# Tuning a minibinder against acyl carrier protein

A serine at the start of a helix marks this site on acyl carrier protein from Paenibacillaceae. In this protein family, that serine bears the phosphopantetheine arm that holds growing acyl chains.

Target sequence: MNRMEVLETLKTMIVENLEHTLPDEIHESDRIYEDLGIDSIMVLQLVVYMEEEFHVEVPEEDVDPAVFGTLGSLITFIEQLQAAQTA

Starting binder, 92 residues: NNDEKRKKIFKDLEEMSKAFRPIYDKIKDSILKHAKPAEPFSDEELVEFFMNQAKEGLKGVKVDSPSKERQMKLWLKWLEGHIGILIKQARQ

Backbone model:
């Protein structure tokens, strides 16, 4: 999936699966907690949904919490996981 | 089958999220009340303190499947970073 497709899938998961309200405009620079109000439990929920929808597995070791700093860093993380699954 | 495995993972997620919420809320509230700019402890010392509190709260959480164990491990990783954010916000 490309970045725009990943972004749209994440938006759908956040609004529909987490039942969380997002701003009318969202950007890759938006900070997950500070700007979007997504806490660590919601991040866990989102990751589990992502693993099932994108057919990826988040490593239990060496996961840098900074990957969940912004929406953009999260999208990049998903893309990296997809590349590793196909490699 | 994959549908049953997926349903089990999401069921476990719902249970663990409900169990994590009061632990998280207590920590967040404690950070917002006590991690003021005048506090002498470093951000790193406070993160360690609150992570130990989270781990203490997790002793009461029933982890009876591999997916629950994995979800707990993953949550602890992200909670640590999030606690750092909360501390910085409280000290502004």

The serine is target S40. Beside it runs a hydrophobic strip of I41, V43, L44, V47 and V48, bordered by acidic residues, which the binder meets with helices 1 and 3. All structures and effects on binding described here are computed, not measured. Each mutant is compared with the working design, the best binder up to that point.

## 1. H82->E

Binder H82, on helix 3, rests against target Y33, D39 and S40. Predicted affinity with glutamate shows no real departure from the working design.

E82 keeps those neighbours and hydrogen-bonds to the side chain and backbone of target S40. The cost of placing an acid beside D39 may offset these bonds. H82 stays.

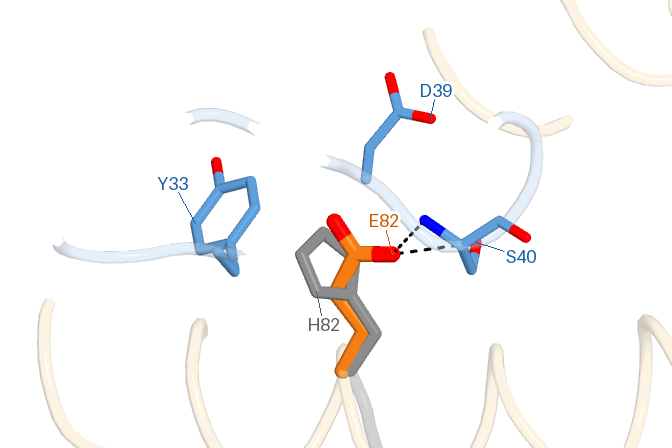
Binder H82->E, with the old side chain gray, the new one orange, and target Y33, D39 and S40 blue. Only one of the repeated predictions is pictured each time, with dashes for its possible hydrogen bonds; the text counts only contacts that most of the models share.

## 2. F20->I

On helix 1, binder F20 covers target I41 and L44. The takeaway for isoleucine is that modelled binding holds steady.

I20 reaches only I41. Elsewhere, binder L13 picks up target Y49, and binder W78 trades target L44 for P65. A smaller hydrophobe seems sufficient here, but the mutation is not carried forward.

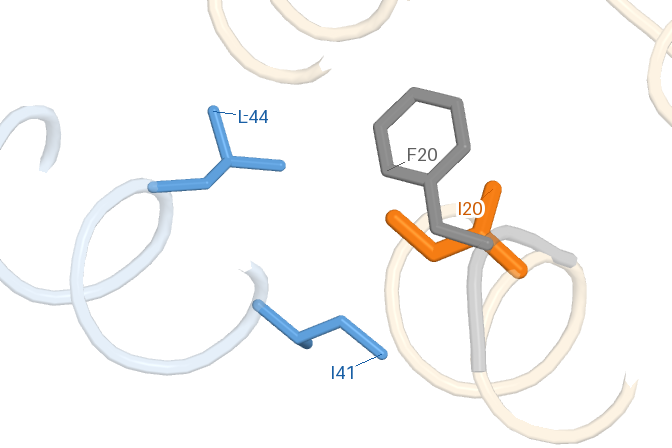
Binder F20->I beside target I41 and L44.

## 3. S17->Q

Binder S17, on helix 1, hydrogen-bonds to target Q45. With glutamine, the binder is expected to bind about as tightly.

Q17 preserves the bond and also lies against Q45. The added contact may only repay the cost of ordering a longer side chain. S17 remains.

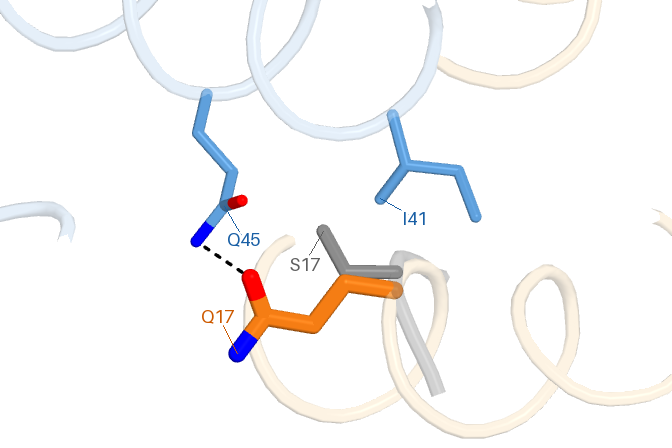
Binder S17->Q near target I41 and Q45.

## 4. H82->D

Aspartate replaces binder H82 against target Y33, D39 and S40. Computed binding is on par with that of the working design.

Like glutamate, D82 adds hydrogen bonds to the side chain and backbone of S40. Target Y33 switches its hydrogen bond from binder K28 to Y24 and gains contact with binder I85. Neither acid turns extra bonding into an advantage, so histidine is retained.

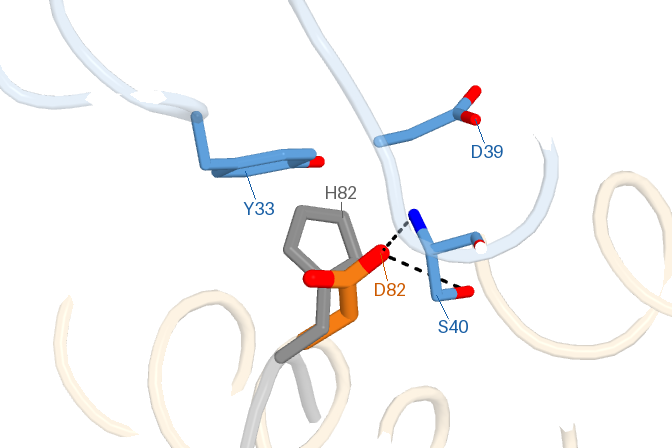
Binder H82->D among target Y33, D39 and S40.

## 5. K73->M

Binder K73, on helix 3, only grazes target E60. With methionine, predicted affinity is essentially unchanged.

M73 makes equally little contact with E60, which suggests that the charge contributes little in this design. K73 stays.

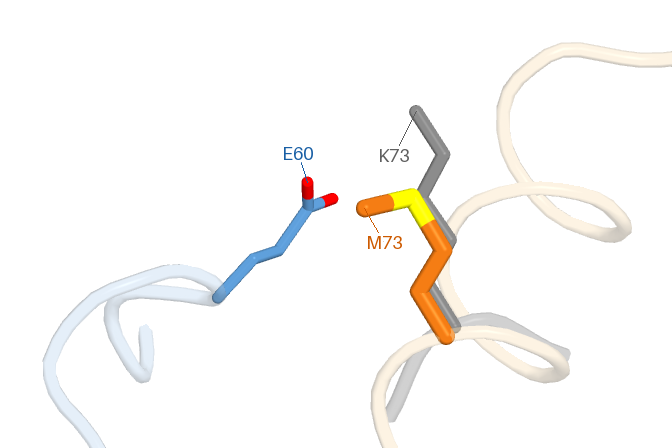
Binder K73->M next to target E60.

## 6. K77->L

One turn along helix 3, binder K77 brushes target E60, E61, V63 and P65. The takeaway for leucine is that predicted binding improves.

L77 makes only glancing contact with E60, V63 and P65, so the contacts do not explain the gain. Leucine favors helices and may suit the nonpolar V63 and P65 better than a flexible, charged lysine does. K77->L enters the working design.

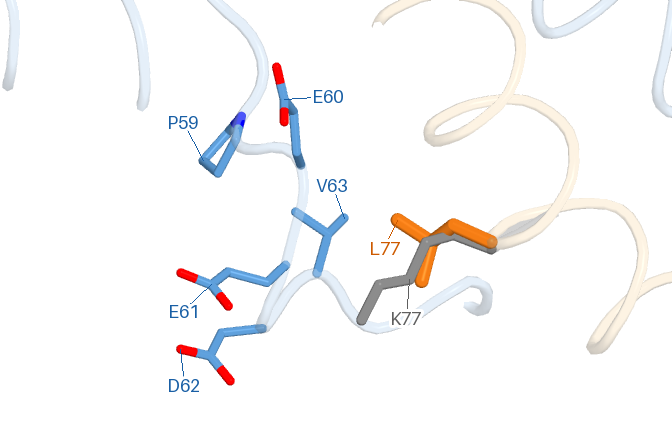
Binder K77->L alongside target P59, E60, E61, D62 and V63.

## 7. G81->V

Binder G81, on helix 3, scarcely reaches target P65. With valine, binding is expected to be about as tight.

V81 settles against P65, while binder L13 gains target Y49 and binder W75 gains target L44. Filling space evidently need not strengthen a modelled interface. The working design keeps G81.

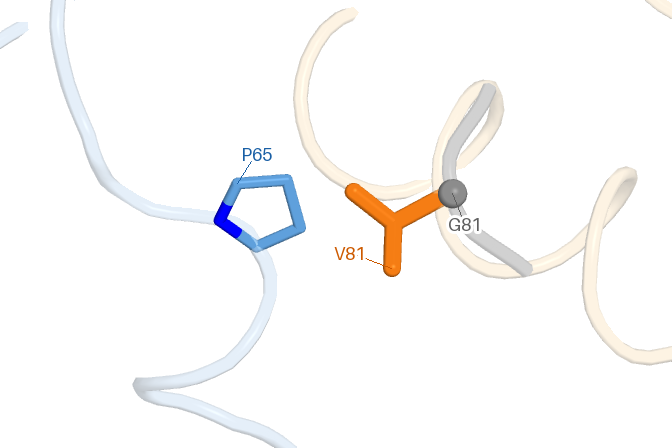
Binder G81->V facing target P65.

## 8. K28->A

Binder K28, on helix 1, hydrogen-bonds to target Y33 in the starting model but has no consistent partner in the working design. After mutation to alanine, predicted binding is on par with that design.

A28 also lacks a lasting contact, and binder W78 loses target V47. Position 28 appears peripheral, and lysine remains.

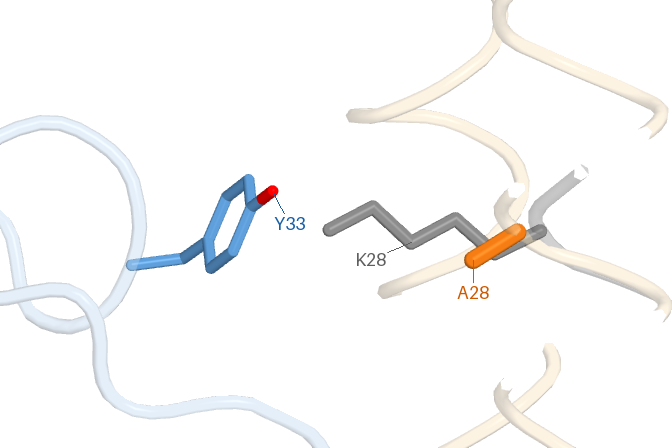
Binder K28->A shown with target Y33.

## 9. L13->Y

Binder L13, on helix 1, nestles against target L44, Q45 and V48. With tyrosine, predicted affinity declines from that of the working design.

Y13 still touches L44 and Q45, and hydrogen-bonds to Q45 and the backbone of target I41, but gives up V48. Binder S17 loses its bond to Q45, and binder F10 loses target E52. The bulky, polar-tipped ring probably disturbs a good hydrophobic fit, making its bonds at its neighbours' expense. L13 stays.

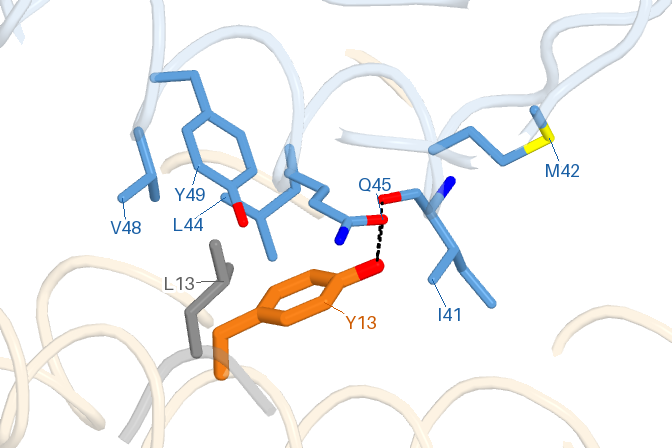
Binder L13->Y amid target I41, M42, L44, Q45, V48 and Y49.

## 10. W78->I

Binder W78, on helix 3, lies across target V43, L44, V47 and F68. The takeaway for isoleucine is that modelled binding improves greatly.

I78 keeps V43, L44 and F68 and exchanges V47 for S40. Around it, binder K73, W75 and L77 gain packing against target E60, L44 and E61, respectively, although binder Q71 leaves L44. Removing the large indole plausibly lets helix 3 seat better along its length. W78->I joins K77->L in the working design.

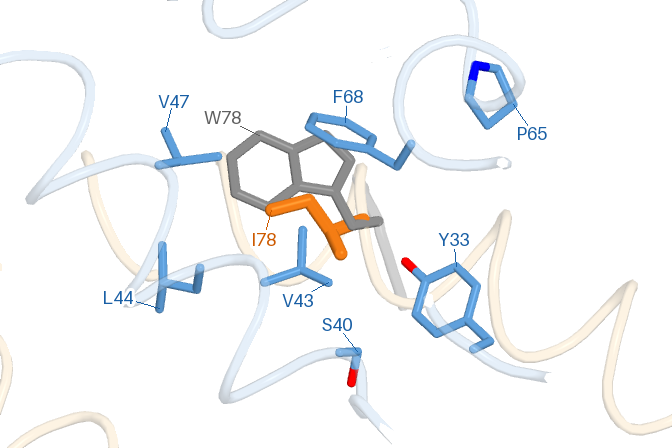
Binder W78->I with target Y33, S40, V43, L44, V47, P65 and F68.

## 11. R21->Y

Binder R21, on helix 1, forms a salt bridge with target D39 and leans on I41. With tyrosine, the binder is expected to hold on about as tightly.

Y21 touches both residues and hydrogen-bonds to D39, while binder W75 loses target L44. The positive charge seems dispensable, but the swap offers no gain and R21 remains.

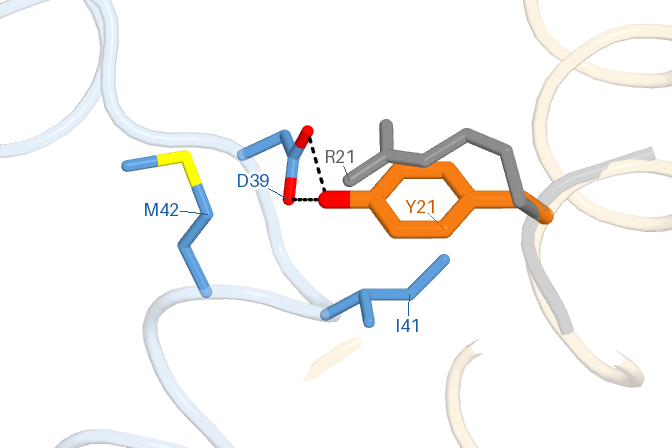
Binder R21->Y near target D39, I41 and M42.

## 12. K73->N

In the current working design, binder K73 lies against target E60 and forms a salt bridge with it. Computed binding with asparagine is comparable.

N73 stays against E60 and hydrogen-bonds to it, while binder R70 loses its own bridge to E60. These ion pairs may be worth little because water competes for them. K73 is retained.

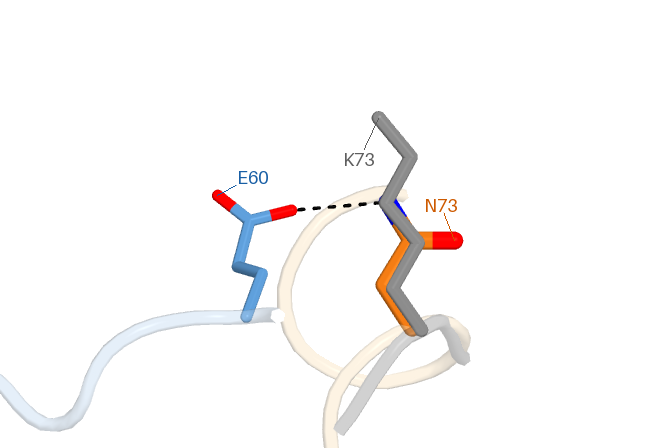
Binder K73->N beside target E60.

## 13. R21->V

Valine replaces binder R21, which pairs with target D39 and touches I41. Predicted affinity shows no clear departure from the working design.

V21 contacts only I41. Arginine, tyrosine and valine all share that contact and fare alike, suggesting that a polar bond from here to D39 is optional. R21 stays.

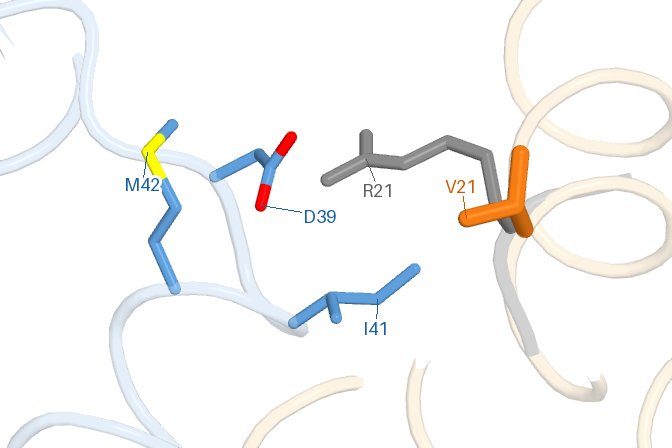
Binder R21->V with target D39, I41 and M42.

## 14. I78->V

Binder I78 sits against target S40, V43, L44 and F68. The takeaway for valine is that predicted binding holds steady.

V78 lets go of L44 but keeps the others, and binder L77 loses target E61. Valine's parity with isoleucine supports the idea that compactness matters here more than reaching every neighbour. I78 is kept.

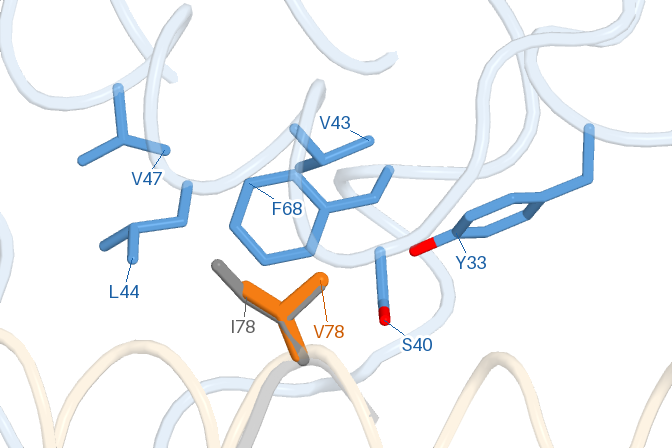
Binder I78->V among target Y33, S40, V43, L44, V47 and F68.

## 15. F10->Y

Binder F10, on helix 1, spreads over target V48, Y49 and E52. With tyrosine, the expected grip is about the same.

Y10 touches the same residues. The shared ring probably does the work, since the hydroxyl finds no bonding partner on the target. F10 remains.

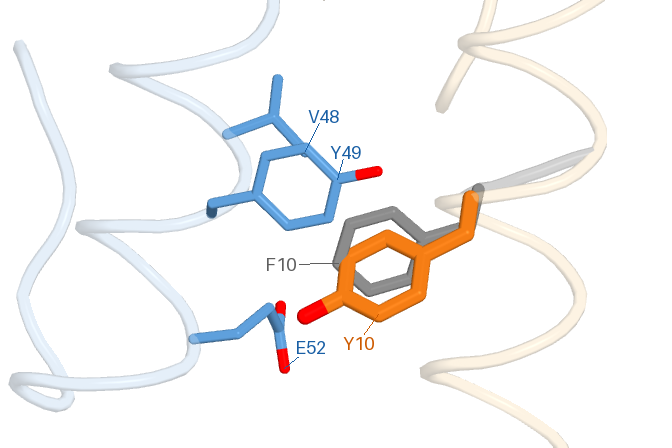
Binder F10->Y against target V48, Y49 and E52.

## 16. R6->N

Early in helix 1, binder R6 rests on target E52 and forms a salt bridge with it. Modelled binding with asparagine is level with that of the working design.

N6 hydrogen-bonds to E52, so a neutral polar contact appears adequate at this edge. R6 stays.

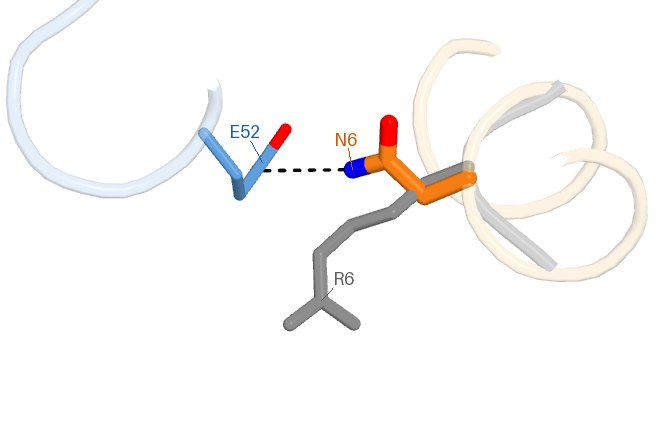
Binder R6->N next to target E52.

## 17. R70->Q

Binder R70, on helix 3, forms salt bridges with target E51 and E60, lies along E60, and hydrogen-bonds to the backbone of V58. With glutamine, predicted affinity is essentially unchanged.

Q70 retains only the packing against E60. Binder L77 loses target E61, binder L79 loses target S40, and binder H82 loses its bond to the S40 backbone, while binder K28 and L86 engage target Y33. Those gains might compensate, though the contacts do not clearly explain the tolerance. R70 is retained.

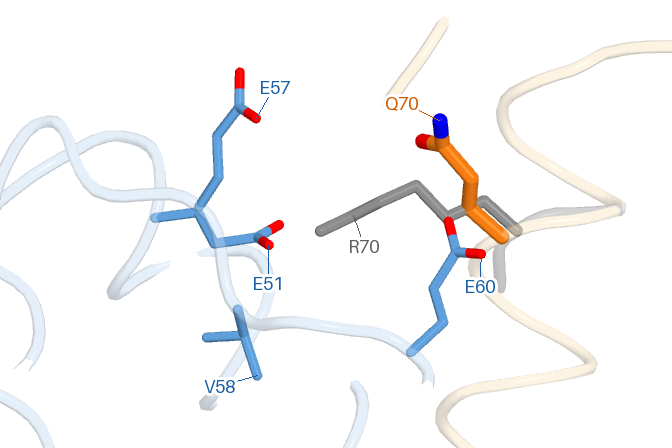
Binder R70->Q near target E51, E57, V58 and E60.

## What this target wants

The best design carries K77->L/W78->I. It is predicted to bind far better than the starting binder, and its interface is modelled with confidence.

Final sequence: NNDEKRKKIFKDLEEMSKAFRPIYDKIKDSILKHAKPAEPFSDEELVEFFMNQAKEGLKGVKVDSPSKERQMKLWLLILEGHIGILIKQARQ

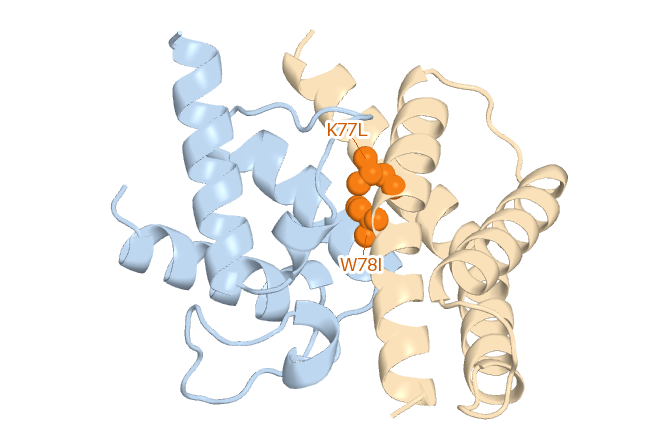
The final complex, with the target pale blue, the binder pale orange, and the side chains from K77->L/W78->I as orange spheres.

The predictions favor a binder that covers the target's hydrophobic strip with well-sized nonpolar side chains. Binder F10, L13 and F20 supply these from helix 1, and L74, W75 and I78 from helix 3. The strongest preference is for a compact branched residue at binder 78, isoleucine or valine, facing target S40, V43 and F68. Leucine is favored over lysine at 77 and over tyrosine at 13. Position 10 accepts phenylalanine or tyrosine, and 20 accepts phenylalanine or isoleucine.

Around this core, binder W75 and H82 hydrogen-bond to target S40, and binder S17 to target Q45. Binder R6, R21, R70 and K73 pair with the acidic border, yet each can individually give way to a neutral residue with little predicted effect.

The predictions argue against tryptophan at binder 78, tyrosine at 13, and counting on added hydrogen bonds alone to tighten binding.